The starting design was an antibody Fv modelled against the nitrogen regulatory protein P-II from Novosphingobium, sitting across a helical face and the loops beside it.

Target: MGEGMTTTDAMIEIRAVIRPARLDPLRAALRQIPEFPGMSVIKIDGCSALWVEQSEPGGIKRDLLDYTPKAMVTIVAPESAVEVLIATIHRIAHTGRMGDGLIWTCRVENFIRITTPA

Starting design: VH: EVQLLESGGGLVQPGGSLRLSCAASGFDFGTAEMNWVRQAPGKGLEWVSSIGGLLGRIYYADSLKGRFTISRDNSKNTLYLQMNSLRAEDTAVYYCARGGPRDLGIWGQGTLVTVSS VL: QSVLTQPPSASGTPGQRVTISCTGTSSNSVNMDLVSWYQQLPGTAPKLLIYGASRRPSGVPNRFSGSKSGTSASLAISGLRSEDFADYYCGTWDSSRKEFVFGGGTRLEIK

This is the structural model for those sequences.
Amino acid sequence: MGEGMTTTDAMIEIRAVIRPARLDPLRAALRQIPEFPGMSVIKIDGCSALWVEQSEPGGIKRDLLDYTPKAMVTIVAPESAVEVLIATIHRIAHTGRMGDGLIWTCRVENFIRITTPA
Amino acid sequence: EVQLLESGGGLVQPGGSLRLSCAASGFDFGTAEMNWVRQAPGKGLEWVSSIGGLLGRIYYADSLKGRFTISRDNSKNTLYLQMNSLRAEDTAVYYCARGGPRDLGIWGQGTLVTVSS
Amino acid sequence: QSVLTQPPSASGTPGQRVTISCTGTSSNSVNMDLVSWYQQLPGTAPKLLIYGASRRPSGVPNRFSGSKSGTSASLAISGLRSEDFADYYCGTWDSSRKEFVFGGGTRLEIK
């Protein structure tokens, strides 16, 4: 799984912020994808700017949530694998409640695998 | 329950154009990677093109670049292949397939395109 | 210029085991760990048998198995049945061309 043959394939960093409870189901789903190169997880605290449209005159609304635990998942993969990986993250992280998370991608300018020389 | 149905094939003159459609049902089309694969009569499989779901990344077989255009309409659950400047060697059954380029797990039954005078 | 090479034909006797090879080029643009295998019965669409070199989708009998060694992948069919006599294709992603490639196909015939 960790062997790269992508000397000409562009590398993409996928990041996702998801509920921590979704990490185990996500790991299980990603392991079924042969292109999955592995992931890193960082525990973070998230604060969403939620807007609730209710009574404007005379009402005080709290549009901010306190910090809550979230998980940041990072995957660095060849561009040809990105669609299947983000589709899997999207499917598994989705619960239907507000705050299910975010997925974004960045192009990796330089990529080097740390390996033992032959 | 998962179904892919190709249409739009037929007889066309060399140099002509044709648009193939693939109607999809039974799965979340908007997040699925979709592909066109063709097979000339009596010949092997030849991958034509793919389009991603969420990012919409597009790839083409190099030999077909510039003549064919893949697209999708997620509101209609439909995949398209616009074929221009058709040649006799484009005669083939064209299959719609769902999956990443490495695991084409669901296939339609194909639509025949014949390019002949 | 075939990126994946398969023998054009293979033969077997019902009840026996047969293997079909798929060899990638040494240019290292293909990853044989990600080979998929497809069965095509006459007059029908292809069907996925193996993905990720050795993984079977749900519904594929376990007499179909895949393996790889170096730049080569193999599809093995044990306990051959009459319905197994078909065309078989390997396929994988070519990272240098940014396209999916199929092997030329192997016709499995009754000996």
């Amino acid at each position: 799984m960790g062997e790269g043959m992508t000397t000409t394939d562009a590398m993409i960093e996928i990041r996702a912020v998801i509920r921590p409870a979704r990490l185990d189901p996500l790991r299980a789903a990603l392991r079924q994808i042969p292109e999955f190169p592995g992931m890193s997880v960082i525990k973070i605290d998230g604060c969403s700017a939620l807007w609730v449209e209710q009574s404007e005159p005379g009402g005080i609304k709290r549009d901010l949530l306190d910090y809550t635990p979230k998980a940041m998942v990072t995957i660095v993969a060849p561009e040809s694998a990105v669609e299947v990986l983000i589709a899997t993250i999207h499917r598994i992280a989705h619960t239907g409640r507000m705050g299910d998370g975010l997925i974004w991608t960045c192009r990796v300018e330089n990529f080097i695998r740390i390996t033992t020389p032959a | 329950e998962v179904q892919l149905l190709e249409s739009g094939g037929g007889l066309v003159q060399p140099g002509g154009s044709l648009r193939l459609s693939c109607a999809a049902s039974g799965f979340d089309f908007g997040t699925a990677e979709m592909n066109w694969v063709r097979q000339a009569p009596g010949k092997g499989l030849e991958w034509v093109s793919s389009i991603g779901g969420l990012l919409g990344r597009i790839y083409y077989a190099d030999s077909l670049k510039g003549r064919f255009t893949i697209s999708r309409d997620n509101s209609k659950n439909t995949l398209y292949l616009q074929m221009n400047s058709l040649r006799a060697e484009d005669t083939a059954v064209y299959y719609c397939a769902r999956g990443g380029p490495r695991d084409l797990g669901i296939w339609g039954q194909g639509t025949l395109v014949t390019v002949s005078s | 210029q075939s990126v994946l090479t398969q023998p054009p034909s293979a033969s077997g006797t019902p009840g026996q085991r047969v293997t079909i090879s798929c060899t990638g080029t040494s240019s290292n643009s293909v990853n044989m760990d990600l080979v998929s295998w497809y069965q095509q019965l006459p007059g029908t669409a292809p069907k996925l048998l193996i993905y990720g070199a050795s993984r079977r989708p749900s519904g594929v009998p376990n007499r179909f198995s895949g393996s790889k060694s170096g730049t080569s992948a193999s599809l093995a069919i044990s306990g051959l049945r009459s319905e197994d006599f078909a065309d078989y294709y390997c396929g994988t992603w070519d990272s240098s061309r940014k396209e999916f490639v199929f092997g030329g196909g192997t016709r499995l015939e009754i000996k």

Binder residues carry H: (heavy) or L: (light), and target residues have no prefix. Numbering is sequential along each chain. All structures and binding changes here came from computed predictions, with nothing measured.

CDR-H2 wrapped around the helical residue E83, hydrogen bonding to it through the backbone from H:G53 to H:R57, while H:L54 lay against I86, A87 and H90. H:R57 and L:K98 formed salt bridges with E79, and L:W93 rested on S80. At the neighbouring loop, L:L34, L:Y51 and L:R55 gathered around P34, and H:R102 paired with E35. Each variant was built on and compared with the parent sequence, meaning the best design up to that point.

The first variant replaced G with R at position H:52, where the glycine only grazed E83. Predicted affinity was far lower, and no reliable pose emerged. Although arginine could in principle pair with the glutamate, there was probably too little room for it beside the loop holding E83.

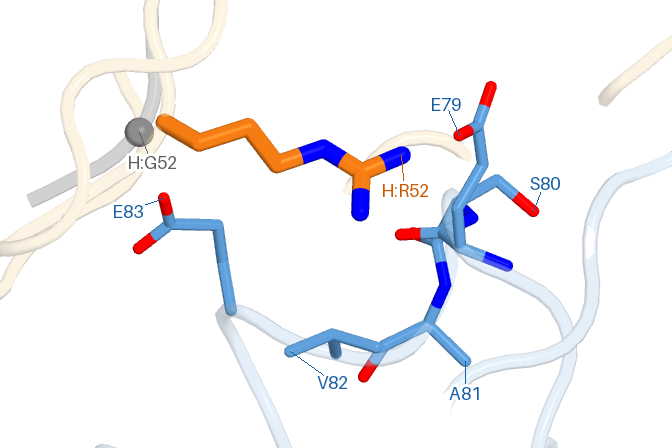
G to R at H:52, overlaid on the parent pose near E79 to E83, with the old side chain gray, the new one orange and the target blue. Dashes in these pictures mark polar contacts in a single prediction; the description keeps to bonds found in a majority of the models.

The next variant combined E to Y at position H:33, L to Q at L:34 and R to Y at L:55. H:E33 had rested against E83 and L:L34 against P34 and E35, while L:R55 had touched P34 and hydrogen bonded to the backbone of R31 and Q32. The modelled interface deteriorated sharply. With no trustworthy pose and two contact patches altered at once, the cause could not be assigned.

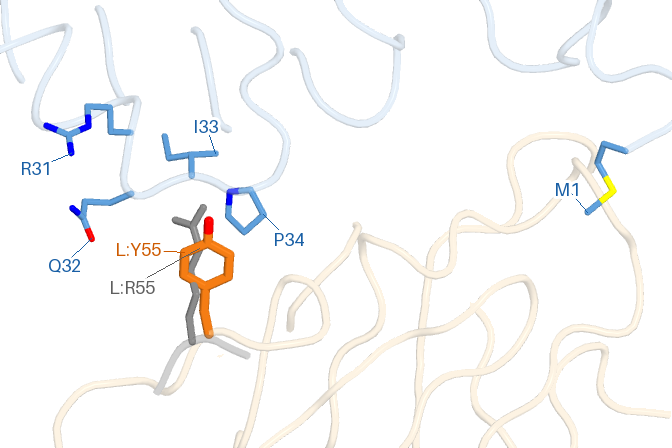
R to Y at L:55, with target residues R31 to P34.

Another variant made the replacements T to Y at position H:31, R to K at H:102 and N to D at L:31. H:T31 had skimmed A87, H:R102 had a salt bridge to E35 and hydrogen bonds to S80, and L:N31 had no stable contact. Predicted affinity was higher, and this became the parent sequence. H:Y31 lay across A87, H90 and R91 and hydrogen bonded to H90. H:K102 kept only packing against E35, and L:D31 brushed E3 to M5. The tyrosine's broader coverage of the helix was a plausible source of the gain, though it was not tested alone.

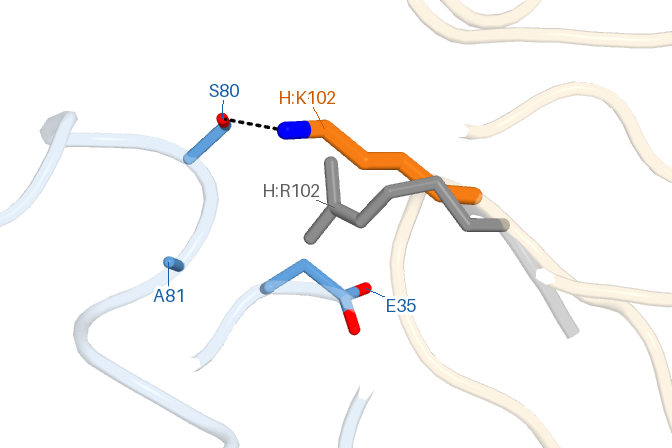
R to K at H:102, beside E35, S80 and A81.

In CDR-H3, G to P at position H:100 was paired with D to R at H:103. Neither old residue held a lasting contact in the parent. The modelled interface improved, and both replacements were carried forward. H:P100 settled against V84, while H:R103 met P34 and formed a salt bridge with E35. A positive charge likely suited this acidic spot better than aspartate, and proline may have stiffened the loop while adding nonpolar contact.

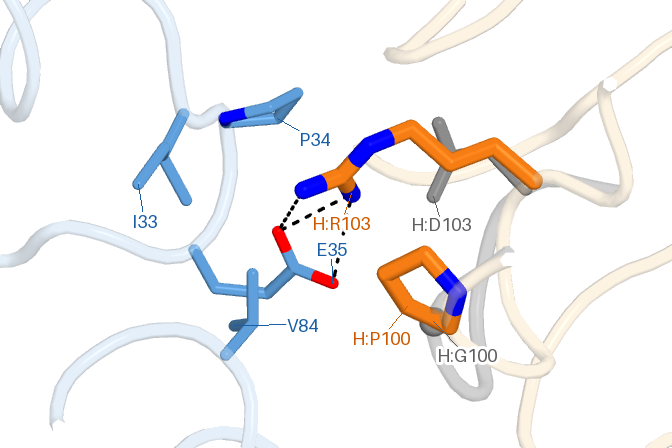
D to R at H:103 and G to P at H:100, with I33, P34, E35 and V84.

G to N at position H:52 was then tried with R to H at L:55. The glycine had been just within reach of E83, and the arginine had contacted P34 and the R31 and Q32 backbone. The pair was expected to hurt binding severely and yielded no dependable pose. This fitted a shortage of space at H:52, but the arginine's loss could also have contributed.

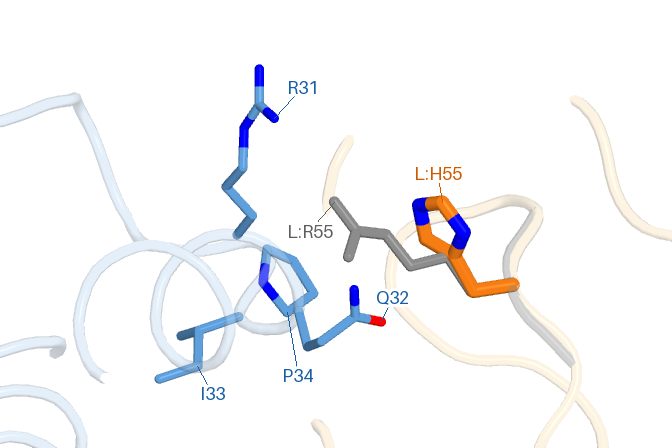
R to H at L:55, overlaid on the parent pose beside R31 to P34.

The following variant took G to H at position H:53, whose backbone bonded to E83, and R to T at L:55, again replacing the side chain that reached R31, Q32 and P34. Predicted affinity fell steeply. H:H53 bonded to E83 and touched I86 and A87, but H:L54 and H:L55 lost their backbone bonds to E83, and L:T55 made no persistent contact. The histidine may have distorted CDR-H2 while threonine fell short of the target.

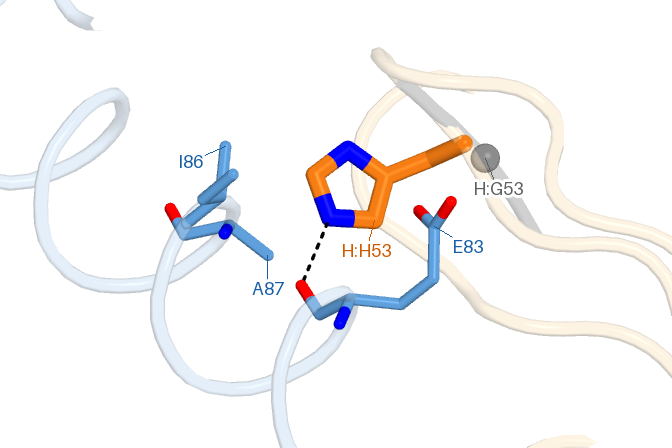
G to H at H:53, with E83, I86 and A87.

A single replacement, L to F at position L:34, changed a residue that lay against P34 in the parent. It was expected to help binding and joined the parent sequence. L:F34 covered both P34 and E35. Aromatic rings stack well on proline, and the wider face probably fitted this loop more fully.

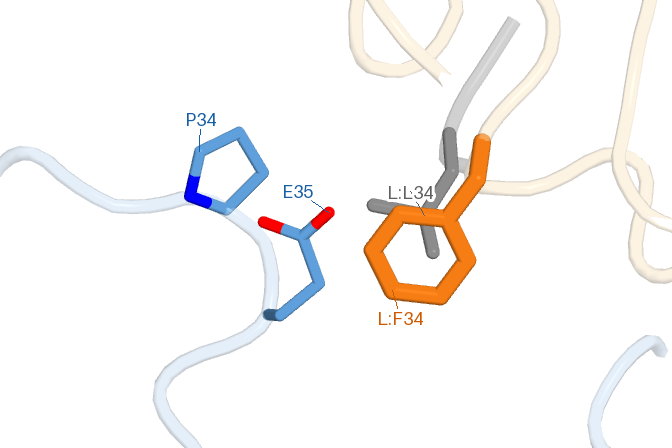
L to F at L:34, against P34 and E35.

Next came Y to T at position H:31 and R to D at H:103, both returns to starting residues. The tyrosine had spanned A87, H90 and R91, and the arginine had engaged P34 and E35. The modelled interface deteriorated greatly. H:T31 scarcely reached A87, H:D103 had no steady partner, and H:R57 lost its salt bridge to E79. Weakening both patches probably explained the drop, in unknown proportions.

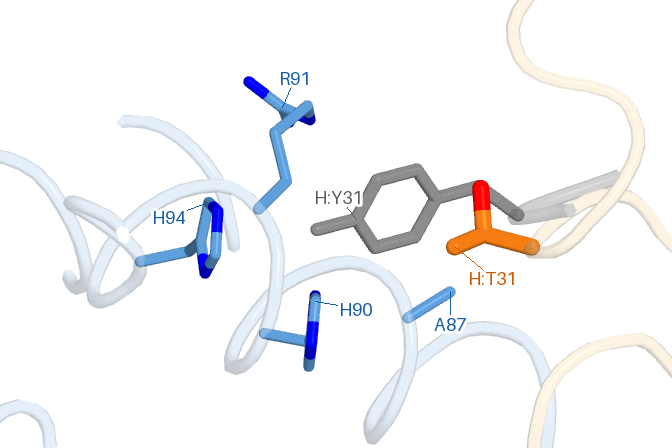
Y to T at H:31, near A87, H90, R91 and H94.

R to D at position H:103 was also combined with E to Y at H:33, replacing the arginine at P34 and E35 and the glutamate resting on E83. Predicted affinity was much lower. H:Y33 still lay against E83, but H:D103 held no contact. H:K102 gained a salt bridge to E35 while losing its bond to S80, and L:R55 lost its bond to Q32. Losing the arginine was a likely contributor, although the tyrosine's part remained unresolved.

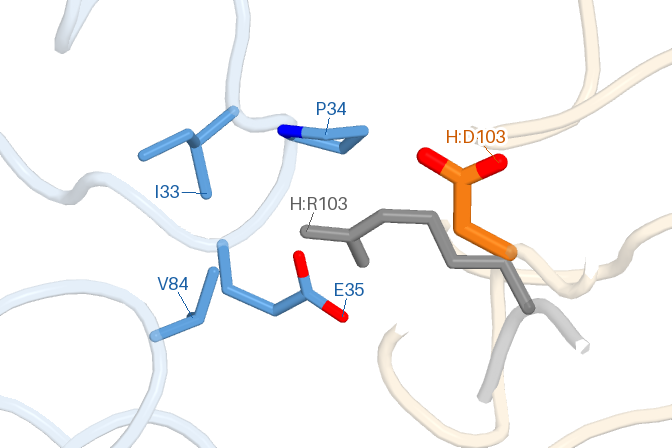
R to D at H:103, near I33, P34, E35 and V84.

A further variant carried L to M at position H:55 and D to I at L:31. The leucine had packed against E83 and I86, with a backbone bond to E83, and the aspartate had touched G4. Together they were expected to hurt binding. H:M55 preserved those contacts and added V82, whereas L:I31 lost touch with the target. Either methionine's flexibility or the missing G4 contact could have been the cost.

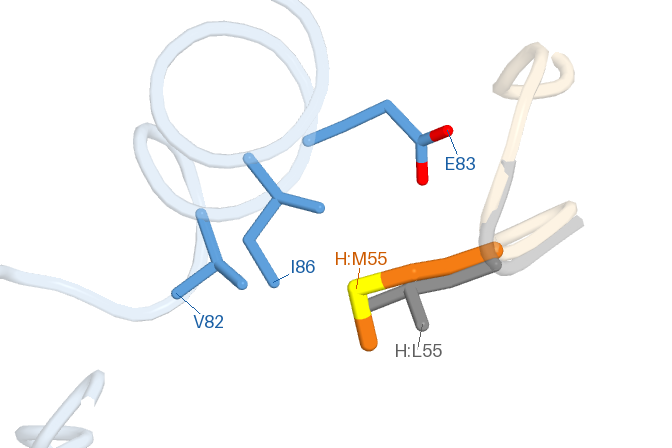
L to M at H:55, with V82, E83 and I86.

Y to T at position H:31 returned alongside D to N at L:31 and F to Q at L:34. The old residues had contacted A87, H90 and R91; G4; and P34 and E35, respectively. The modelled interface deteriorated markedly. H:T31 only grazed A87, L:N31 had no stable contact, L:Q34 touched P34 alone, and H:R103 slipped off P34. The loss was consistent with both aromatic rings supplying useful surface, without separating their roles.

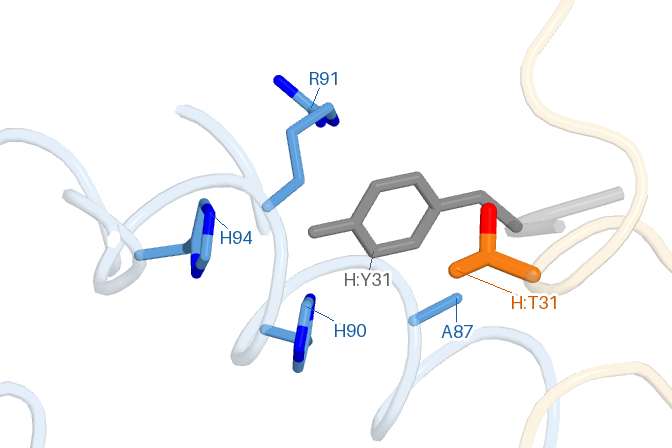
Y to T at H:31, facing A87, H90, R91 and H94.

K to N at position H:102 replaced a lysine that lay along E35 and hydrogen bonded to S80. Predicted affinity was essentially unchanged, and the parent sequence was retained. H:N102 hydrogen bonded to E35, H:R103 lost its contacts with P34 and E35, and L:R55 shifted its backbone bond from Q32 to R31. A positive charge seemed dispensable at H:102, with the new bond perhaps offsetting the losses.

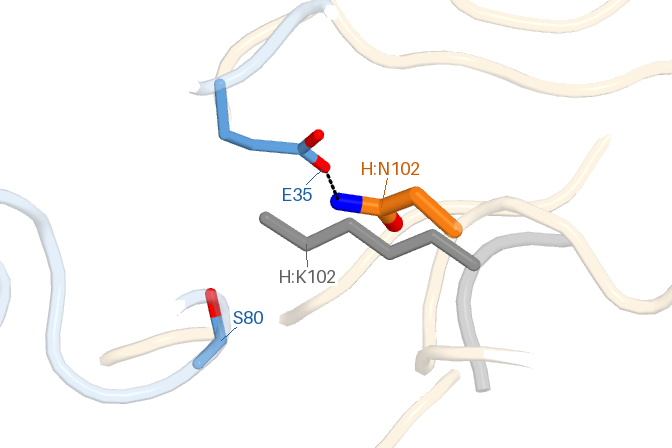
K to N at H:102, with E35 and S80.

R to Y at position H:103 altered only the residue that touched P34 and paired with E35. It was expected to hurt binding substantially. H:Y103 found no lasting contact, and H:K102 lost its bond to S80. Arginine's reach and charge probably both mattered, although the preceding variant had tolerated losing this salt bridge, so that bond alone could not explain the drop.

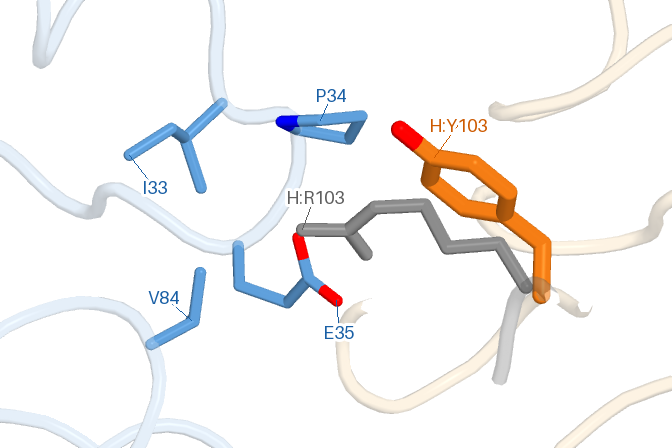
R to Y at H:103, beside I33, P34, E35 and V84.

Another combination was D to W at position H:28, K to H at H:102 and D to Q at L:31. H:D28 had no regular contact, H:K102 had engaged E35 and S80, and L:D31 had touched G4. Predicted affinity was lower. H:W28 reached R91, H:H102 kept the lysine's contacts, and L:Q31 merely brushed T6. H:L54 came away from A87 and H:R57 stopped packing against E83, suggesting that a looser CDR-H2 outweighed the added contact.

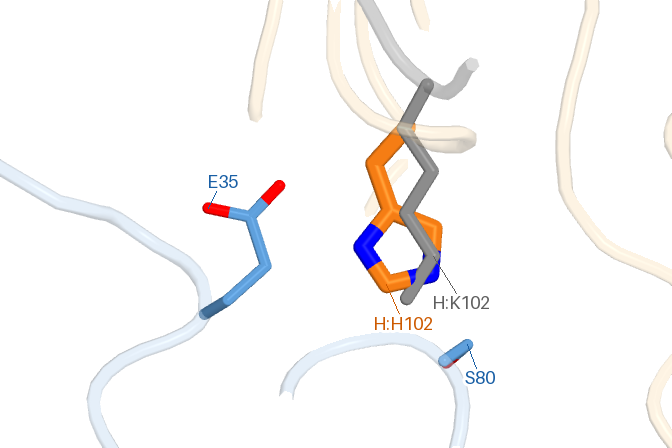
K to H at H:102, with E35 and S80.

Starting residues were restored by Y to T at position H:31, R to D at H:103 and F to L at L:34. The tyrosine had covered A87, H90 and R91, and the other two had shared P34 and E35. The modelled interface deteriorated heavily. L:L34 still touched both loop residues, but H:T31 only skimmed A87 and H90, and H:D103 was disengaged. A new bond from H:E33 to the V84 backbone apparently could not compensate.

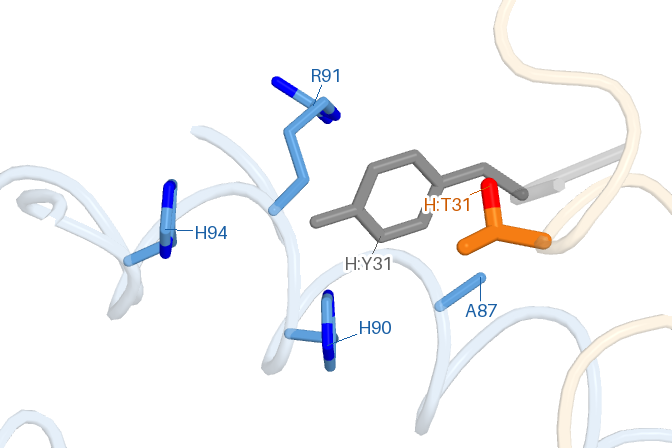
Y to T at H:31, alongside A87, H90, R91 and H94.

E to R at position H:33 reversed the charge of a residue lying against E83. Predicted affinity was lower. H:R33 did form a salt bridge with E83, but H:L55 and H:G56 lost their backbone bonds to it, and H:L54 left A87. The arginine seemed to compete with CDR-H2 for the same glutamate.

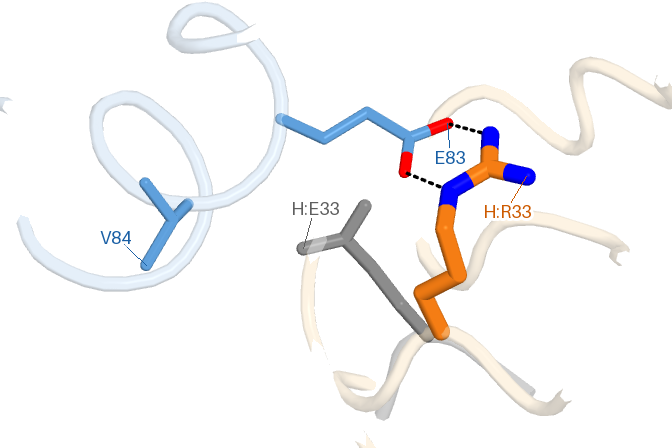
E to R at H:33, with E83 and V84.

The best design overall was the parent sequence established by L to F at position L:34, which also carried H:Y31, H:P100, H:K102, H:R103 and L:D31. Its predicted affinity was far higher than the starting design's, and its interface was modelled with moderate confidence.

Final design: VH: EVQLLESGGGLVQPGGSLRLSCAASGFDFGYAEMNWVRQAPGKGLEWVSSIGGLLGRIYYADSLKGRFTISRDNSKNTLYLQMNSLRAEDTAVYYCARGPPKRLGIWGQGTLVTVSS VL: QSVLTQPPSASGTPGQRVTISCTGTSSNSVDMDFVSWYQQLPGTAPKLLIYGASRRPSGVPNRFSGSKSGTSASLAISGLRSEDFADYYCGTWDSSRKEFVFGGGTRLEIK

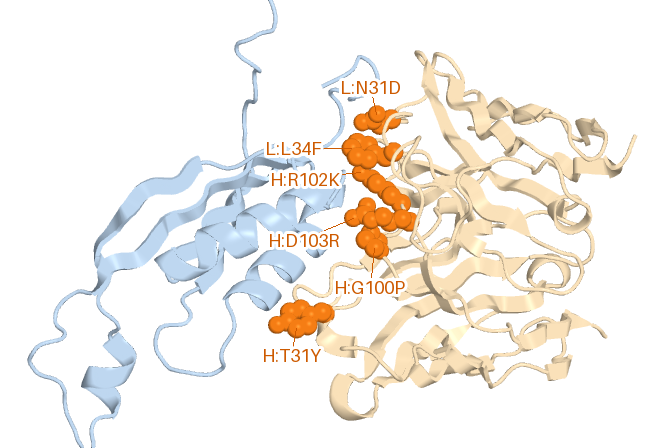
The final complex, with the target pale blue, the binder pale orange and the side chains that differ from the start as orange spheres.

The predictions favored a binder that held E83 with the CDR-H2 backbone, kept glycine at H:52 and probably H:53, and laid leucines H:L54 and H:L55 along the helix. An aromatic residue at H:31 over A87, H90 and R91 and proline at H:100 against V84 accompanied gains, though neither was isolated. H:R57 and L:K98 supplied positive charge to E79 and were never varied.

At P34 and E35, single replacements supported phenylalanine at L:34 and arginine at H:103, while H:102 accepted either lysine or asparagine. L:R55 appeared worth keeping for its reach to the Q32 backbone, although it was only changed alongside other residues. The predictions disfavored bulk at H:52, tyrosine or probably aspartate at H:103, and new contacts, even a salt bridge, that came at the expense of the backbone hold on E83.